Designing a Nanobody Against Phosphoribosyl-ATP Diphosphatase: Notes on Successive Mutations

The target is phosphoribosyl-ATP diphosphatase, from Bacteria: MSKDWVDDIYQMQSKYRTRDWVENNPEKLKEFLKFRIAFLQEELDETRQAYMLNDAEEVVDGLIDLCVVAIGTLDAFGVDPYKAWDEVLYANMRKNVGVKAERPNPLGLPDLVKPEDWEAPSHKGNHGKFNDI

The binder is a nanobody, numbered, like the target, sequentially along the chain shown: QVQLQESGGGLVQAGGSLRLSCTASGRRRSFSVMGWFRQAPGKEREFVATVNRLLGITDYADSVKGRFTISRDNAKNTVYLQMNSLKPEDTAVYYCAADRWFFELTLENADYWGQGTQVTVSS

In silico complex, binder last:
């Protein structure tokens, strides 16, 4: 049973030879990214359709497939997904749970309130090949 | 829930042409690679042609190069196999195959298969 999706997807991308293709075809990276973005949109549309059809099996599958495509795209473009994940996780974990007194959210979910020294995630130095297209 | 549906098979005289179509239907019709395999009576299923949605790259078995052309209509989730200069040796059941994730399509990595369409080339 896997507990490290980034490593799992790295292994999938190795099996598919995707990183090799990217290294050998730098002139095609813009088109490749456009295709990966279209792929994400298609997965999202399929997940929305599954929700509208009350199809829990396909909602779960669609949400997982979104993660696979997203992490796989970071991997293919040479971004360190662990570092990127940690930036987002750290920023979110430093927020405090609270309710804004004057504007409760419509679902009754707890709000996340930023501390005074809160900093947004930064991916500076971890853009991979996205800088090259 | 994904179905691949072939069409366009039939009987044709040697030297003739046929165009096969394969349409992906159902909820999850997004494939990275689609292609064609064929199986003659008493023989193993063999690779014919593939097209990669991601790269636009096509590949052909040596026995069909120059005679067959694979193409794709992404808007319709359909691939076509134009078969020209047909020979009796091309007689087989032609199967559409696809995979969601693979970069290349092989007999071993294809997860989705159509029911097949018969192509018969008479002398």
């Amino acid at each position: 049973m896997s507990k490290d999706w980034v490593d799992d997807i790295y292994q999938m991308q190795s099996k598919y030879r995707t990183r090799d293709w990217v290294e050998n075809n730098p002139e095609k990276l813009k088109e490749f990214l456009k295709f990966r973005i279209a792929f994400l949109q298609e997965e999202l549309d399929e997940t929305r359709q599954a929700y509208m059809l009350n199809d829990a099996e396909e909602v779960v599958d669609g949400l997982i497939d979104l993660c696979v495509v997203a992490i796989g795209t970071l991997d293919a473009f040479g971004v360190d997904p662990y570092k990127a994940w940690d930036e987002v996780l750290y920023a979110n974990m430093r927020k405090n749970v609270g309710v804004k007194a004057e504007r409760p959210n419509p679902l009754g979910l707890p709000d996340l309130v930023k501390p005074e020294d809160w900093e947004a995630p930064s991916h500076k130095g971890n853009h991979g090949k996205f800088n090259d297209i | 829930q994904v179905q691949l549906q072939e069409s366009g098979g039939g009987l044709v005289q040697a030297g003739g042409s046929l165009r096969l179509s394969c349409t992906a239907s159902g909820r999850r019709r997004s494939f990275s690679v689609m292609g064609w395999f064929r199986q003659a009576p008493g023989k193993e299923r063999e690779f014919v042609a593939t097209v990669n949605r991601l790269l636009g790259i096509t590949d052909y078995a040596d026995s069909v190069k120059g005679r067959f052309t694979i193409s794709r209509d992404n808007a319709k989730n359909t691939v076509y196999l134009q078969m020209n200069s047909l020979k009796p040796e091309d007689t087989a059941v032609y199967y559409c195959a696809a995979d969601r994730w693979f970069f290349e399509l092989t007999l071993e990595n294809a997860d989705y298969w159509g029911q097949g369409t018969q192509v018969t080339v008479s002398s």

The structures here are computed, and the effect of each mutation is likewise inferred from a structure prediction model's confidence in the interface, not measured in a laboratory.

1. The first step is L54F, in CDR2 of the binder. Predicted affinity stays about the same. In the starting design, L54 rests against the target's F35. F54 keeps that contact and also reaches W21 and F32, while the neighboring binder residue L55 comes up against the target's E31. A larger hydrophobic side chain finds more hydrophobic surface, but the extra contact seems to bring no net gain. The working design keeps L54.

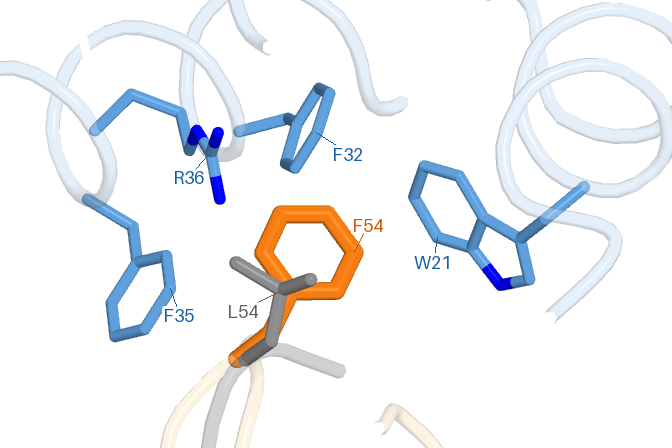
Close-up of L54F, with the old side chain in gray, the new one in orange and the target's W21, F32, F35 and R36 in blue. These views use one predicted model apiece and draw its polar contacts as dashes; the text counts only contacts that most of the models share.

2. L54R changes the same binder position to a long, positively charged residue. This mutant is predicted to bind more tightly. R54 still lies along the target's F35, extends over A38 and F39, and forms a salt bridge with E42. Elsewhere, the binder's D99 and N109 gain contacts with the target's Y16. A likely reason for the improvement is that arginine can cover the hydrophobic patch and also answer the acidic residue beside it, which leucine cannot do. L54R enters the working design.

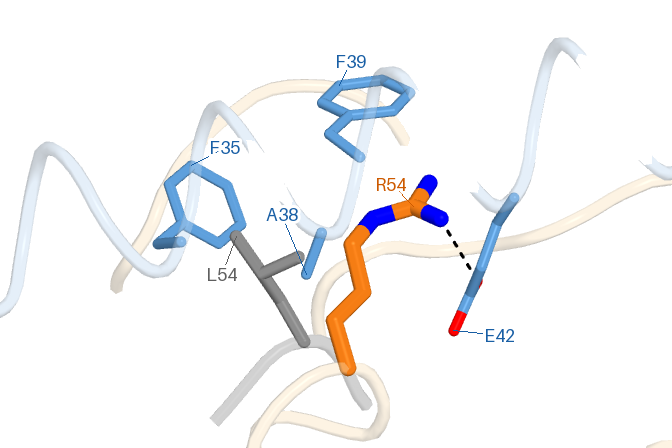
Close-up of L54R, with the old binder laid onto the new pose and the target's F35, A38, F39 and E42 drawn.

3. D111E, in CDR3, lengthens an acidic side chain without changing its charge. The mutation is expected neither to help nor to hurt. D111 has a hydrogen bond to the target's Y16; E111 has no steady contact with the target, and the binder's F102 also loses its packing against W21. These losses would suggest a weaker complex, so the contacts do not explain the unchanged result. One reading is that the D111 hydrogen bond contributes little. The working design retains D111.

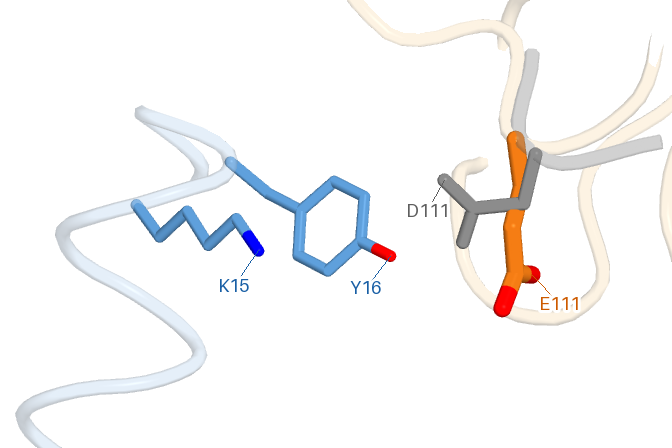
Close-up of D111E, with the target's K15 and Y16 drawn.

4. F102M replaces an aromatic residue in CDR3 with a flexible, unbranched one. It is predicted to stabilize the complex. F102 sits against the target's T18 and W21, whereas M102 sits against Y16. Around it, the binder's F103 gains contact with E31 and E104 gains a salt bridge with K28, while D99 and N109 lose their contacts with Y16. The slimmer methionine may let the rest of the loop settle better, though contacts are both won and lost. The working design now carries M102.

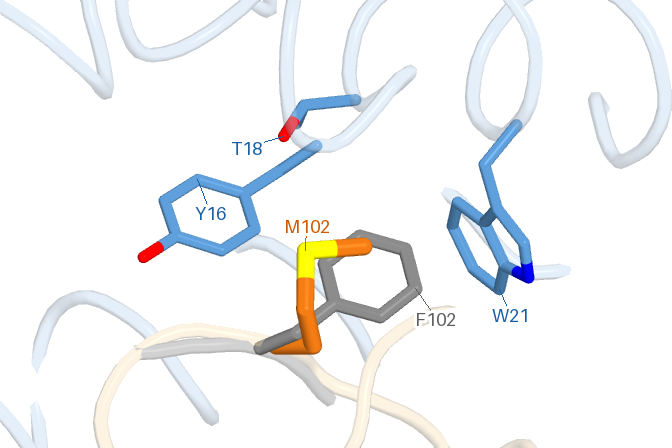
Close-up of F102M, with the target's Y16, T18 and W21 drawn.

5. R54K returns to CDR2 and exchanges one positively charged side chain for another. Predicted affinity increases. K54 makes the same set of contacts as R54: packing against the target's F35, A38 and F39, and a salt bridge with E42. Nearby, the binder's N52 gains contact with F35, but R27 loses salt bridges with D55 and E58. Since the direct contacts match and the others point both ways, they do not account for the gain. K54 replaces R54 in the working design.

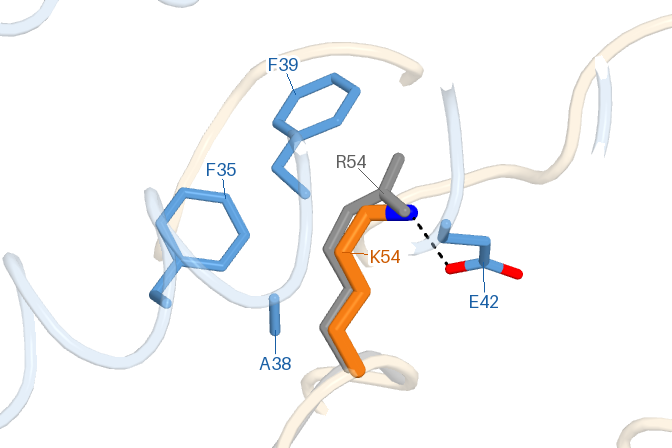
Close-up of R54K, with the target's F35, A38, F39 and E42 drawn.

6. R29Q+S30Y+R100W makes two mutations in CDR1 and one in CDR3. Together they are expected to help. R29 has salt bridges with the target's E43, E46, E58 and D61, all of which disappear, and Q29 has no steady contact. S30 gives up hydrogen bonds to E42 and E46, and Y30 packs against E46 instead. R100 loses salt bridges with E43 and D65, but W100 still lies against F39 and D65. The binder's W101 also gains contacts with Q13 and R36. Added aromatic surface may outweigh the lost charge pairs, but this step cannot say which mutation is responsible. All three join the working design.

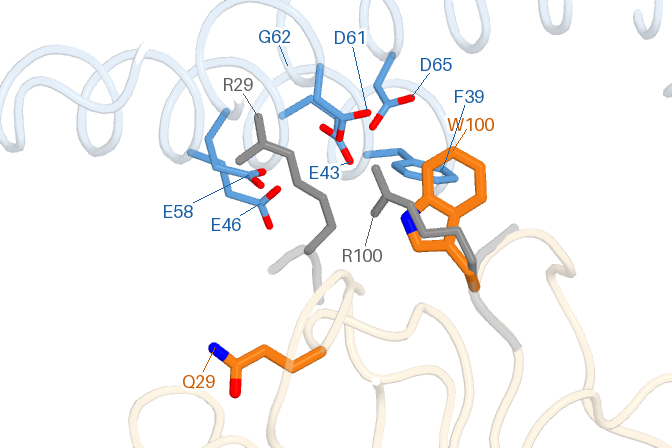
Close-up of R100W and R29Q, with the target's F39, E43, E46, E58, D61, G62 and D65 drawn.

7. W100R reverses one of those three mutations on its own. It is predicted to destabilize the complex severely. W100 packs against the target's F39 and D65; with R100, the model no longer places the binder with confidence, so there are no reliable new contacts to read. Arginine might seem suited to the acidic E43 and D65, yet here the broad aromatic side chain appears to matter more, probably through its contact with F39. The working design keeps W100.

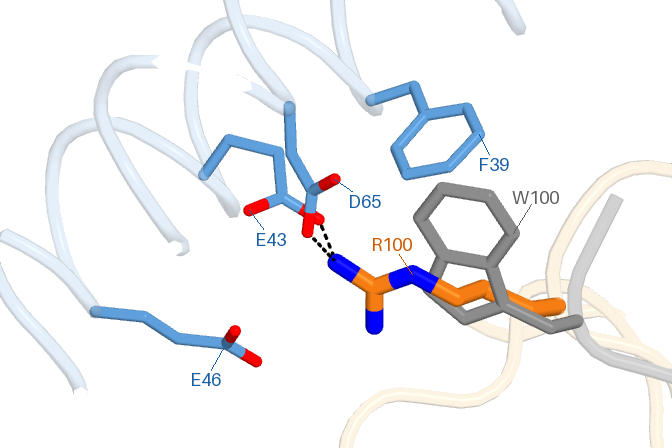
Close-up of W100R, with the target's F39, E43, E46 and D65 drawn.

8. K54R puts arginine back into CDR2, now beside W100, Q29 and Y30. This version is predicted to bind more weakly. R54 keeps the salt bridge with the target's E42 and the packing against F35 and F39, but loses contact with A38. Meanwhile, the binder's D111 gains a hydrogen bond to Y16. The lost contact may contribute, since the charge is unchanged and arginine is the bulkier residue. K54 stays in the working design.

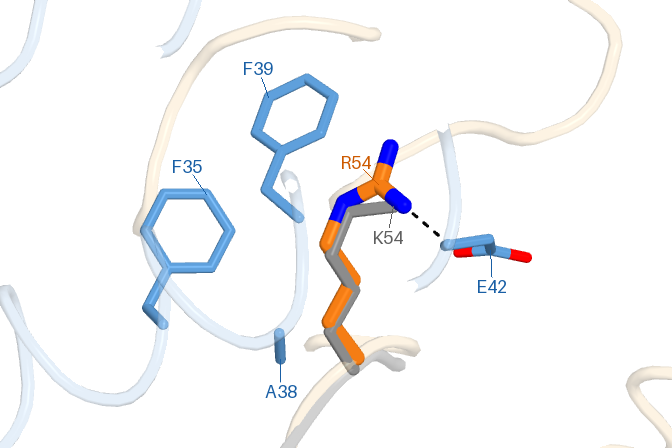
Close-up of K54R, with the target's F35, A38, F39 and E42 drawn.

9. Q29R restores a positive charge in CDR1. Predicted affinity is essentially unchanged. Neither Q29 nor R29 has a steady contact with the target in this setting, which fits the flat result. The salt bridges that R29 made in an earlier working design do not return. Q29 remains.

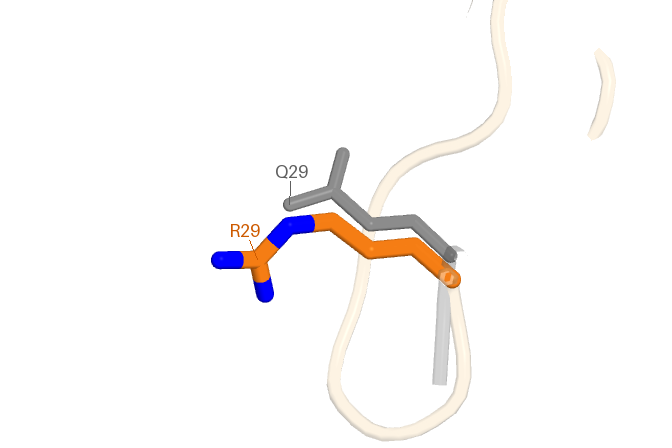
Close-up of Q29R, with no target residue close enough to be drawn.

10. Y30S exchanges a large aromatic residue in CDR1 for a small polar one. The complex is predicted to be about as stable as before. Y30 packs against the target's E46, while S30 forms a hydrogen bond to that same residue. One modest contact seems to stand in for another, so size is apparently not critical here. The working design still has Y30.

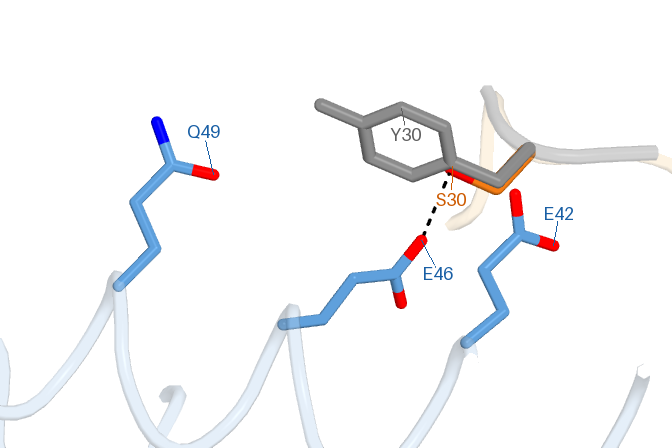
Close-up of Y30S, with the target's E42, E46 and Q49 drawn.

11. Q29R+Y30S+K54R combines three mutations already seen singly. The combination is predicted to bind about as tightly as the working design. R29 again has no steady contact, and S30 again has a hydrogen bond to the target's E46. This time R54 retains every contact of K54: F35, A38, F39 and the salt bridge with E42. That may be why the penalty seen with K54R alone does not appear, but it also means that the preference for lysine over arginine depends on context. Nothing is carried forward.

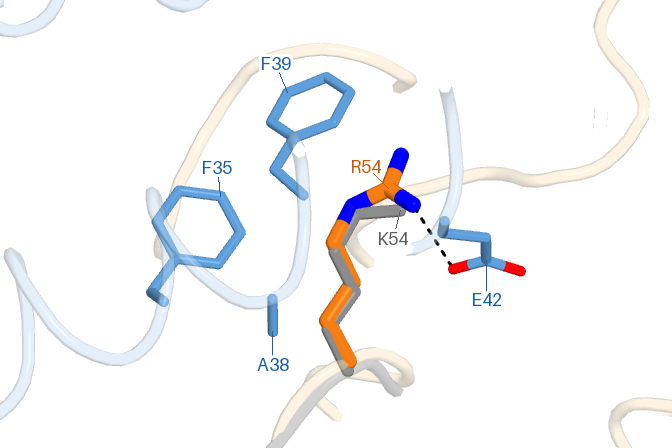
Close-up of K54R as part of the triple mutant, with the target's F35, A38, F39 and E42 drawn.

12. R53Y removes a positive charge from CDR2, next door to K54. Predicted affinity falls sharply. R53 forms a salt bridge with the target's E42; with Y53, the model finds no placement of the binder that it trusts. Tyrosine carries no positive charge to pair with E42, and this is the likeliest reason for the loss. R53 stays.

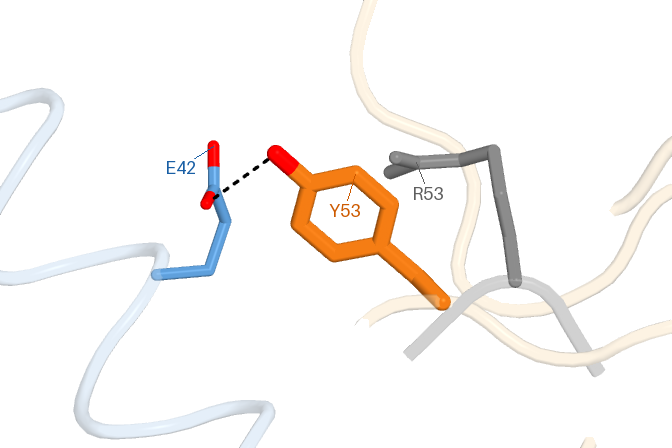
Close-up of R53Y, with the target's E42 drawn.

13. Y30R+K54F+E104Q spans all three binding loops. Together the mutations are expected to hurt badly. R30 still packs against the target's E46 and adds a salt bridge with it. F54 keeps its packing but loses the salt bridge with E42. E104 gives up its contacts with W21 and its salt bridge with K28, and Q104 has no steady contact. The binder's W100 gains a hydrogen bond to E43, while W101 loses one to Q13. Loss of charge pairing is a plausible cause, but the three effects cannot be separated here. The working design is unchanged.

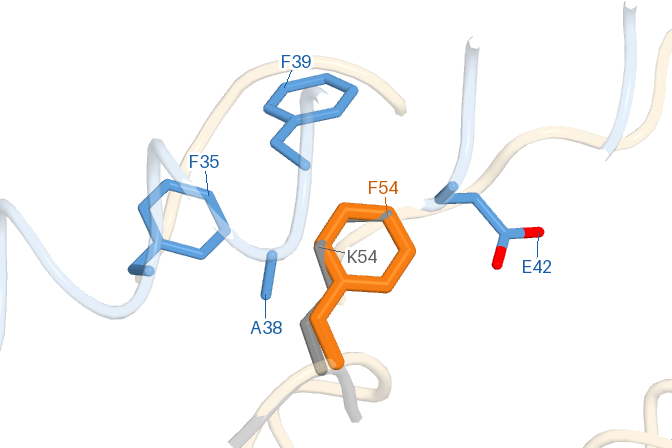
Close-up of K54F as part of the triple mutant, with the target's F35, A38, F39 and E42 drawn.

14. M102F brings phenylalanine back to CDR3. The mutant is predicted to bind more weakly. M102 and F102 both pack against the target's Y16, so the direct contact hardly differs. Around it, the binder's W101 loses its packing against Q13, while W100 gains a hydrogen bond to E43. The more rigid aromatic ring may fit less easily among its neighbors, though the contacts alone do not settle the matter. M102 is retained.

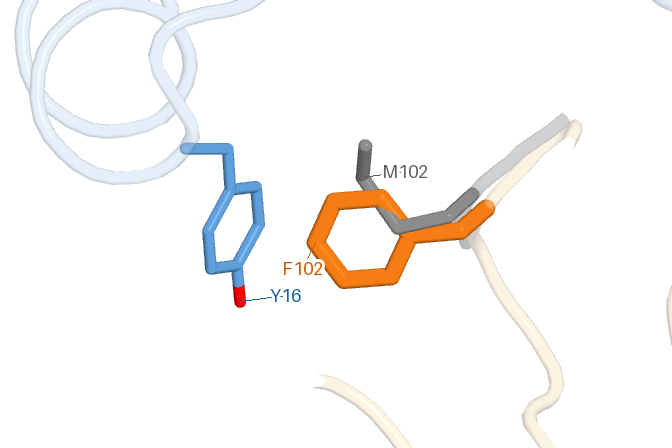
Close-up of M102F, with the target's Y16 drawn.

15. K54F tests this CDR2 mutation by itself. It is predicted to weaken binding greatly. F54 still touches the target's F35, A38, F39 and E42, but the salt bridge with E42 is gone. The binder's Y30 gains contacts with F39, E42 and E43, whereas R28 loses a salt bridge with D65, and N52 and F103 lose packing. Phenylalanine offers hydrophobic surface without a charge for E42, which probably explains much of the drop. The working design keeps K54.

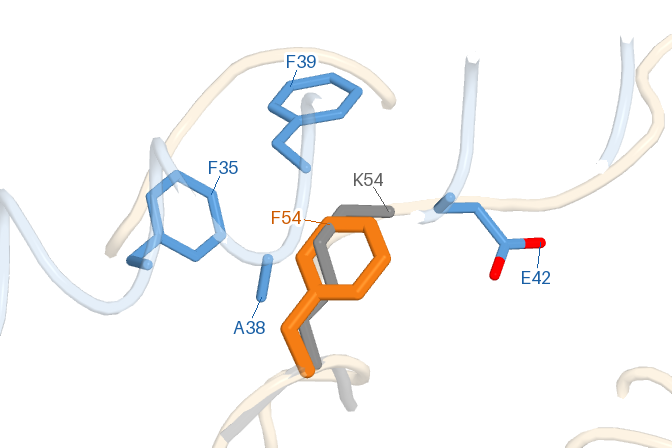
Close-up of K54F, with the target's F35, A38, F39 and E42 drawn.

The overall best is therefore the working design from step 6, which differs from the starting design by R29Q, S30Y, L54K, R100W and F102M. It is predicted to bind far more tightly than the start, with moderate confidence in its modelled interface: QVQLQESGGGLVQAGGSLRLSCTASGRRQYFSVMGWFRQAPGKEREFVATVNRKLGITDYADSVKGRFTISRDNAKNTVYLQMNSLKPEDTAVYYCAADWWMFELTLENADYWGQGTQVTVSS

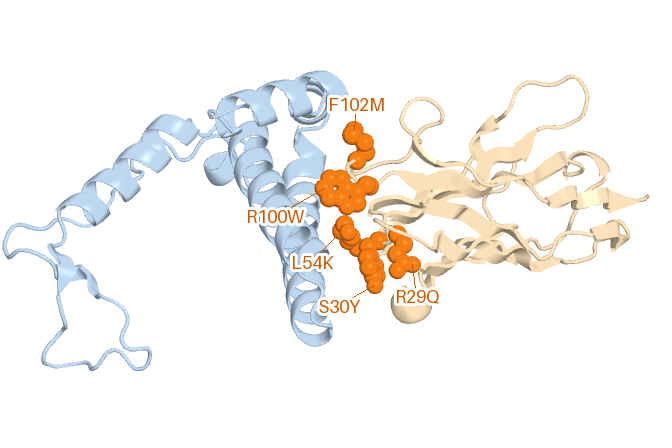
The whole final complex, with the target in pale blue, the binder in pale orange and the side chains that differ from the start as orange spheres.

What this target wants from a binder

The predictions favor a binder that joins positive charge to hydrophobic contact. Position 54 shows this best: it faces the target's F35, A38 and F39 with E42 alongside, and it calls for a long, positively charged side chain. Lysine is the safest choice, arginine is sometimes equal, and phenylalanine is poor once the rest of the final interface is in place. Position 53 also appears to need its positive charge for E42, although only tyrosine was tried there.

In CDR3, position 100 favors tryptophan against F39 and D65, and returning to arginine is very costly in the prediction. Its neighbor W101 has the widest set of contacts, including Y16, F39, V68 and V69, so it is sensible to preserve, though it was never mutated. Position 102 favors methionine over phenylalanine in both settings tried. E104 pairs with K28 and touches W21, but its importance remains unproven because it was changed only alongside other residues.

Positions 29 and 30 look tolerant in the final setting: glutamine or arginine serves at 29, and tyrosine or serine at 30. The main things to avoid are giving up the positive charges that face E42, and assuming that an acidic neighbor always calls for arginine, as position 100 shows.